Client: The target is a glutathione S-transferase UstS-like C-terminal domain-containing protein from leotiomyceta.

Target sequence: MDSTPIALFLESTYPAPPLTPPSGHDLAIQSRARAAVGPAFRTSITPRELRILSPRSQEYFRRTREAALGVQRLEELLEPPGKEEEVWRGVEGAMREVGEMMRTSKAEGPFVLGERPCQTDFWIAGALQAARVVDEGVWRRVVAFPGFAEVYGACEGWMGKMD

Starting binder sequence: MSVDEIIDYIEKLLDDSDDDDVNAYITIESEEQFKEVLKKLRELLKKKEDIFLEKFLDIIITDKDGNIYYVLHFNPGLPIFFKEN

Structure prediction before any mutation:
Amino acid sequence: MDSTPIALFLESTYPAPPLTPPSGHDLAIQSRARAAVGPAFRTSITPRELRILSPRSQEYFRRTREAALGVQRLEELLEPPGKEEEVWRGVEGAMREVGEMMRTSKAEGPFVLGERPCQTDFWIAGALQAARVVDEGVWRRVVAFPGFAEVYGACEGWMGKMD
Amino acid sequence: MSVDEIIDYIEKLLDDSDDDDVNAYITIESEEQFKEVLKKLRELLKKKEDIFLEKFLDIIITDKDGNIYYVLHFNPGLPIFFKEN
Repeated sequence: MDSTPIALFLESTYPAPPLTPPSGHDLAIQSRARAAVGPAFRTSITPRELRILSPRSQEYFRRTREAALGVQRLEELLEPPGKEEEVWRGVEGAMREVGEMMRTSKAEGPFVLGERPCQTDFWIAGALQAARVVDEGVWRRVVAFPGFAEVYGACEGWMGKMD
Repeated sequence: MSVDEIIDYIEKLLDDSDDDDVNAYITIESEEQFKEVLKKLRELLKKKEDIFLEKFLDIIITDKDGNIYYVLHFNPGLPIFFKEN
């Protein structure tokens, strides 16, 4: 990804860009966070997402995801009983590891790079809020991890509804 | 930039990008412009619904001084909005 944000930042007149520029640490956090939650969201979010989509989007989403995942029905991802809990147990270690990475700059502030938010903070908080809209139970599982909880909390005051 | 130019810019990014992750950085000149951008962005979401089901899109909207005015985060199929208070 060539970063248009970096070019805009460099061309902008100081004094204040509102976001901390991208670095290796925040991008590593985002990459690892995607890898940790991916398997869990595939089981917990994907089959539940249908109920918040329009009928047209449901048809497209179901067709494409059932083909990609090799299932006849997305609901199979939550079957049999106990599968969801087993998947979440399987990602627990990775979730804890990336959660600790999110806390590296805790002394400086609540965001992954410290005092000011970066794009990774909003990506994490946005993904968590999207999960919450689909199923609050899934959101509750993620925010049980301290690093995720703290980033979500730091961004919560910035959240609003689309007018 | 005009409201129409802002919307055309976002649409072009969505159409031309090969990446699953797209970032747009927008400067607005007034709250009135921002409201019109949001209105037209809702229309664009309906027009490009399938693309929004496949891509993560971050739109960061700043005021003339560079302060964050708004952040739009699109997780596939679901827009999430952040606003500085």

Consultant: Every structure and binding effect here is computed rather than measured.

Client: The first design is E54M. The binder's helical E54 hydrogen-bonds to target Y60 and forms a salt bridge with R65. Would the mutation change binding?

Consultant: Yes, predicted binding is weaker, so the starting sequence remains the baseline. No reliable pose emerges, possibly because uncharged methionine cannot replace those polar interactions.

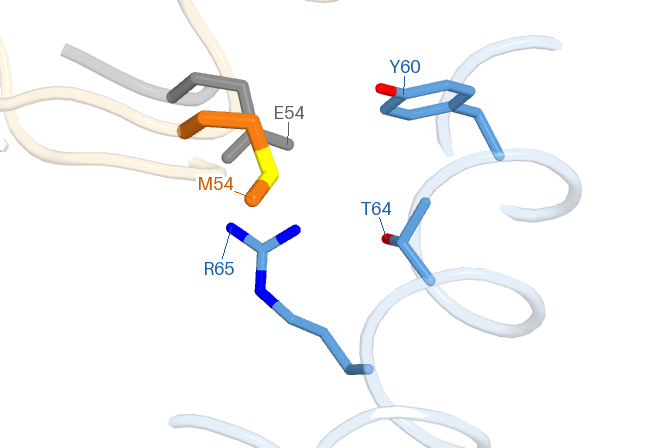
E54M near target Y60, T64 and R65, with the old side chain gray, the new one orange and target residues blue. Each close-up shows one of several predicted models, with close polar atoms joined by dashes; a bond that most other predictions lack is treated as absent in the text.

Client: Next come Y70M, I80N and K83V. Binder Y70 grazes target M162, I80 rests on Q129 and A130, and K83 pairs its backbone with W158's. Better, worse or the same?

Consultant: Worse, by prediction, and the baseline stays. The binding pose becomes uncertain. Polar asparagine may suit I80's packing site poorly, but the mutations cannot be judged separately.

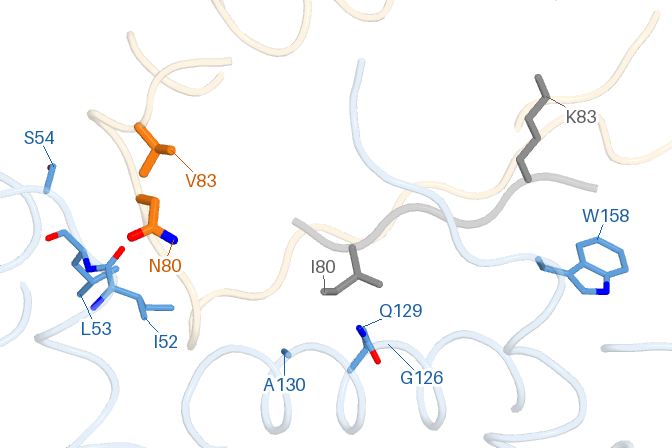
K83V and I80N, laid onto the earlier pose, near target Q129, A130 and W158.

Client: Binder S30 has no consistent target contact, while F81 lies against target M162 and makes a backbone hydrogen bond with G160. Is S30N with F81Y an improvement?

Consultant: Yes, a predicted improvement, making this the baseline. Y81 keeps both contacts and adds packing on G160, although the pose shifts and binder I68 leaves target L19. N30 makes no lasting contact, so tyrosine is the likelier, though unproven, contributor.

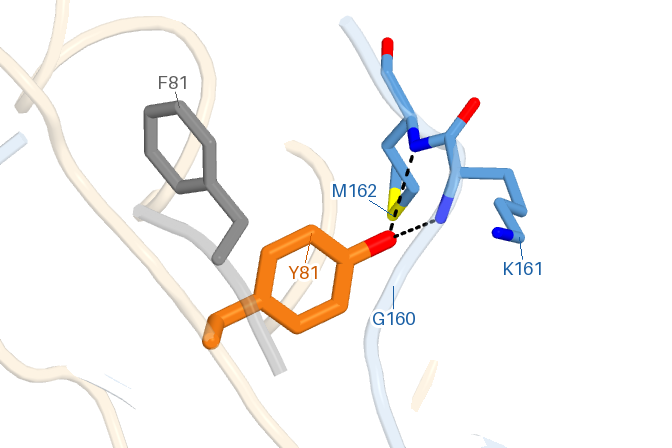
F81Y beside target G160, K161 and M162.

Client: F52N replaces a binder helix residue with no regular target contact. Keep or toss?

Consultant: Toss; predicted binding worsens greatly, with no dependable pose. Interface contacts don't explain this. The phenylalanine may support the binder's own fold, which a small polar residue would do poorly.

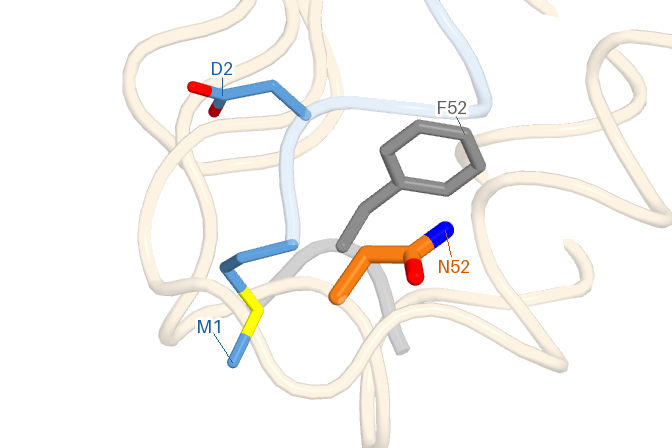
F52N with target M1 and D2.

Client: Binder L53 packs against target S57 and Y60 and has a backbone hydrogen bond to R65. Binder L57 and H73 currently have no stable target contacts. Would L53Y, L57Y and H73I together alter binding?

Consultant: Yes, modelled binding is much weaker, so all are dropped. No convincing pose remains. Bulky tyrosines might crowd the interface or the binder's core, but no single cause is identifiable.

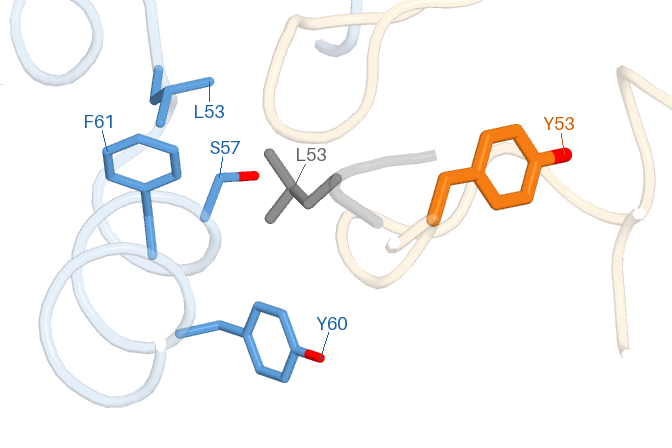
L53Y near target L53, S57, Y60 and F61.

Client: E84, in the binder's tail, lies against target W158. Is E84L better, worse or the same?

Consultant: Far better, as predicted, and it becomes the baseline. L84 packs against both F122 and W158, an aromatic patch that probably suits leucine better than a charged carboxylate. The pose also moves: binder F74 reaches target G126 and binder N75 reaches I52, while binder E54 loses Y60.

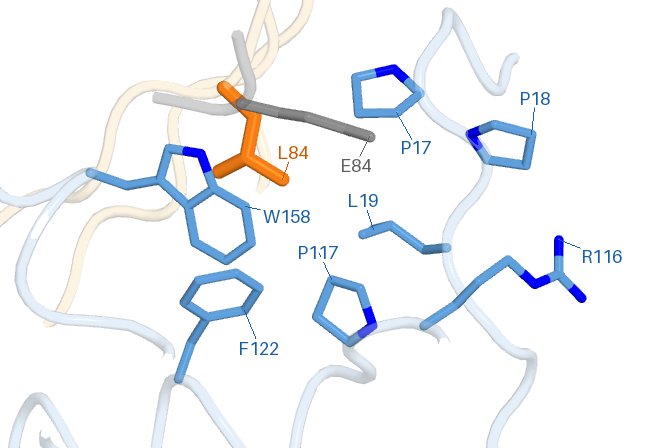
E84L among target P17, P18, L19, F122 and W158.

Client: The binder's helical E49 forms a salt bridge with target R56 and a hydrogen bond with S57. Does E49A improve binding?

Consultant: No, it is a predicted regression, and we leave it out. Alanine only brushes R56, and in the shifted pose binder Y70 and F74 lose target F122 and W123, respectively. Either the missing polar contacts or that rearrangement could be responsible.

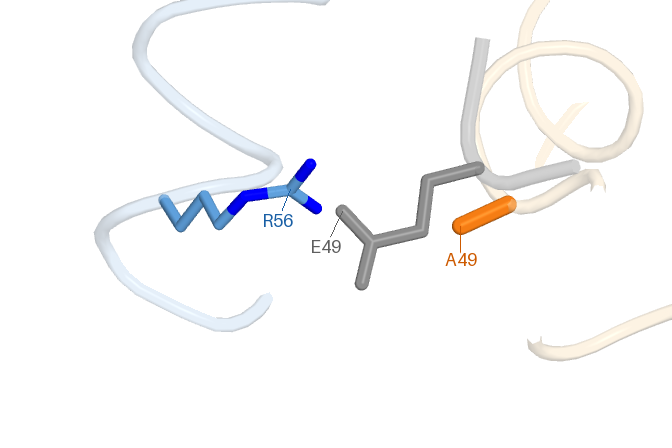
E49A near target R56, with the old binder laid onto the new pose.

Client: D21, on the binder's first strand, forms a salt bridge with target R34. Keep or toss D21F?

Consultant: Keep; computed binding improves, giving a new baseline. F21 packs against R34 and W123, and as the pose adjusts, binder I60 meets target Q119. An aromatic ring can lie along both arginine and tryptophan, which apparently outweighs the lost charge pair.

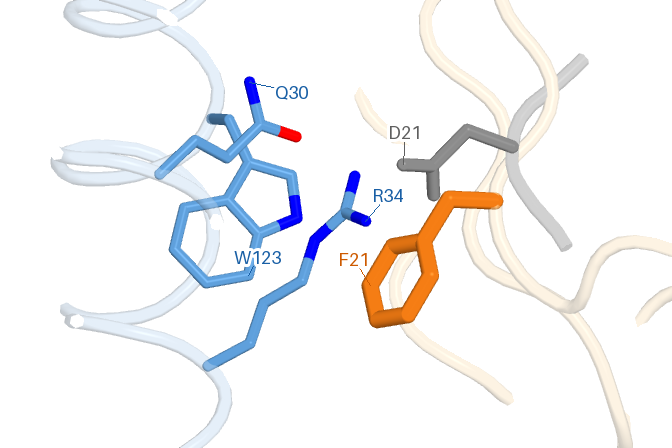
D21F beside target Q30, R34 and W123.

Client: Binder Y81 now lies against target K161 and M162, with its backbone bonded to G160. Would reverting it with Y81F make a difference?

Consultant: Yes, expected binding is weaker, so tyrosine stays. Phenylalanine retains the backbone bond and M162 but trades K161 packing for G160, and the pose shifts. This isolates the hydroxyl, suggesting that it helps seat the ring and that F81Y contributed to the earlier gain.

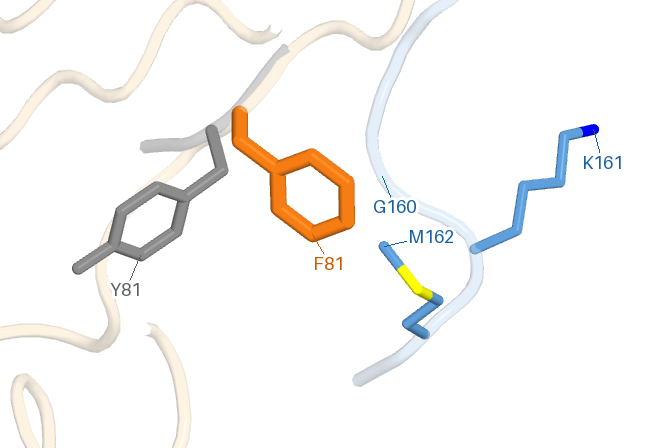
Y81F beside target G160, K161 and M162.

Client: Binder Y25 rests on target L19, K83 shares a backbone bond with W158, and L84 contacts P17, F122 and W158. How do Y25I, K83R and L84R together compare with the baseline?

Consultant: Far worse in the prediction, so none is kept. I25 still contacts L19, but R83 loses the backbone bond. R84 leaves P17 and F122 for P15, A16 and the backbone of Y14, while retaining W158. Restoring a charge at this hydrophobic patch plausibly hurts, though the other mutations may share the blame.

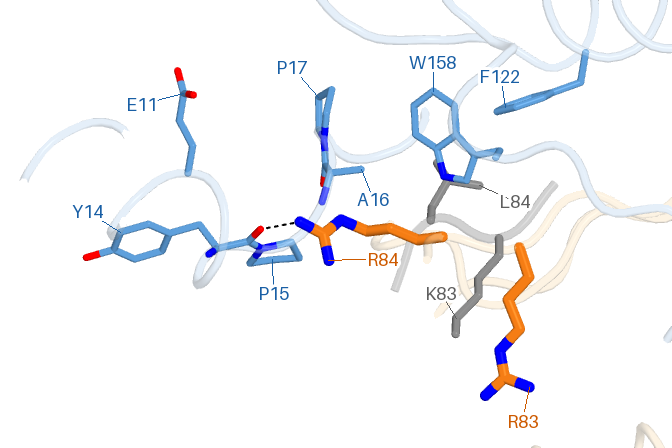
L84R and K83R near target Y14, P15, A16, F122 and W158.

Client: Binder L53 contacts target S57, Y60 and R65; H73 now lies on W123 and G126; and L78 nestles against I52, A130 and V133. Do L53A, H73F and L78F together improve binding?

Consultant: No, they give a large predicted regression and are discarded. The binder shifts, leaving A53 skimming target F61 and R65, F73 without a persistent contact, and F78 on V133 alone. Alanine may be too short and the phenyl rings ill-fitting, but their effects are entangled.

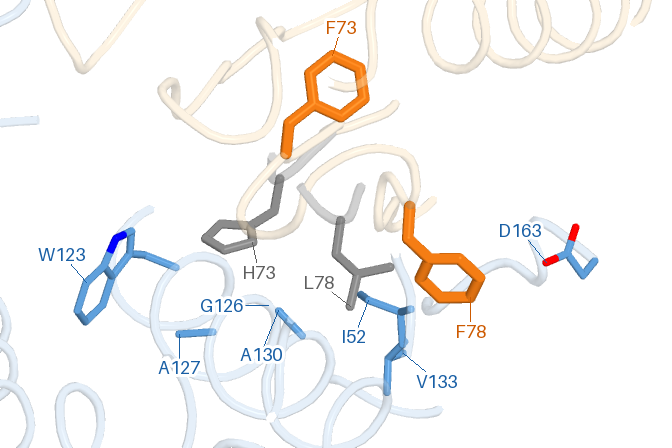
L78F and H73F near target I52, W123, G126, A130 and V133.

Client: F56, on the binder's second strand, has only a glancing contact with target W123. F56S: keep or toss?

Consultant: Toss; modelled binding worsens. Serine makes no sustained contact, and binder E54 loses its salt bridge with target R65. The ring may brace the neighboring binder structure, since it offers little direct contact.

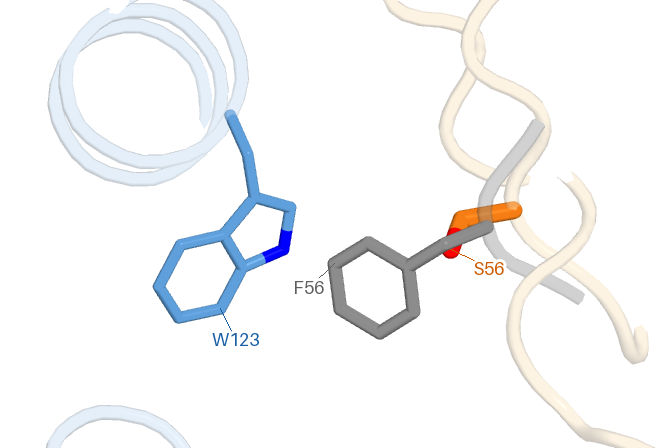
F56S near target W123.

Client: Binder N23 hydrogen-bonds to target Q119, and binder N67, in a loop, touches A16. Would N23H with N67E bind any differently?

Consultant: Yes, far more weakly by prediction, so the baseline holds. No trustworthy pose is found. Histidine may disturb the hydrogen-bond geometry, or glutamate may sit poorly beside the nonpolar A16.

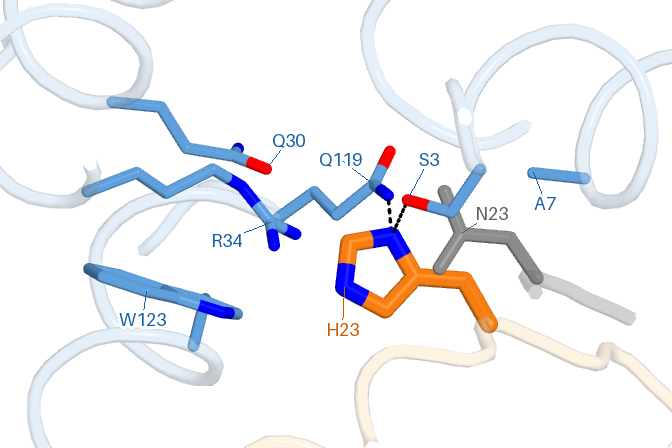
N23H near target R34, Q119 and W123.

Client: Take N23D alone, at that same binder contact with target Q119. Better, worse or the same?

Consultant: Worse, as computed, so asparagine stays. D23 loses Q119, which bonds to binder Y70 in the shifted pose, and binder Y25 comes off target L19. Aspartate is similar in size but charged and unable to donate a side-chain hydrogen bond. Together with the histidine design, this suggests that a small neutral amide fits best.

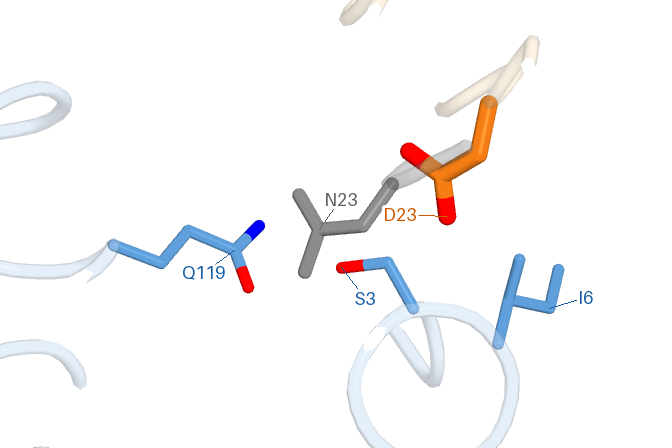
N23D near target S3, I6 and Q119.

Client: Binder L45 grazes target M162, binder E49 bonds with target R56 and S57, and binder P76 lightly touches the target's E49 and R65. Are L45F, E49K and P76Q together an improvement?

Consultant: Yes, a predicted improvement, and all are carried forward. The contacts don't explain it: F45 and K49 have no consistent target partners, Q76 just brushes R65, and binder E54 loses its salt bridge. No mutation can take individual credit. Evidently the R56 salt bridge is dispensable here, so its loss may not be the whole explanation for E49A.

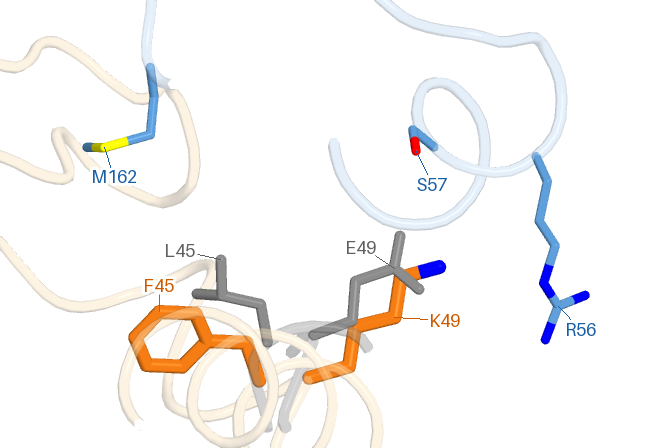
E49K and L45F with target R56, S57 and M162.

Client: Which design is best overall?

Consultant: That last one, which is predicted to bind far better than the start, with a confidently modelled interface. It carries D21F, S30N, L45F, E49K, P76Q, F81Y and E84L.

Final binder sequence: MSVDEIIDYIEKLLDDSDDDFVNAYITIENEEQFKEVLKKLRELFKKKKDIFLEKFLDIIITDKDGNIYYVLHFNQGLPIYFKLN

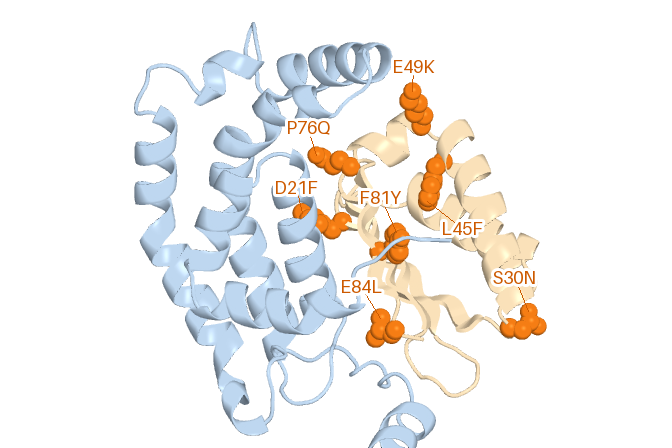
The whole final complex, with the target pale blue, the binder pale orange and side chains that differ from the start as orange spheres.

Client: What does this target want from a binder?

Consultant: The predictions favor hydrophobic coverage around target F122, W123 and W158. The best-supported choices are leucine at binder position 84, against P17, F122 and W158, and an aromatic ring at 21, against R34 and W123. They also favor tyrosine at binder 81 beside target K161 and M162, and a neutral amide at binder 23 for target Q119.

The modelled interface further relies on backbone hydrogen bonds from binder 81 and 83 to target G160 and W158. Binder F82 lies between them, against target F122, A125, G126, C155, W158 and M159, while binder I68 covers target P18, L19 and F122. Neither F82 nor I68 is varied in these designs. Combined mutations tentatively favor keeping the binder's aliphatic L53, L78 and I80, along with H73.

The predictions argue against charge at binder 23 or 84, and against small polar replacements for binder F52 and F56, despite their minimal target contact. Salt bridges are less clear-cut: E54M and E49A each weaken predicted binding, yet the best design has none. Close nonpolar packing and well-placed hydrogen bonds appear to matter more.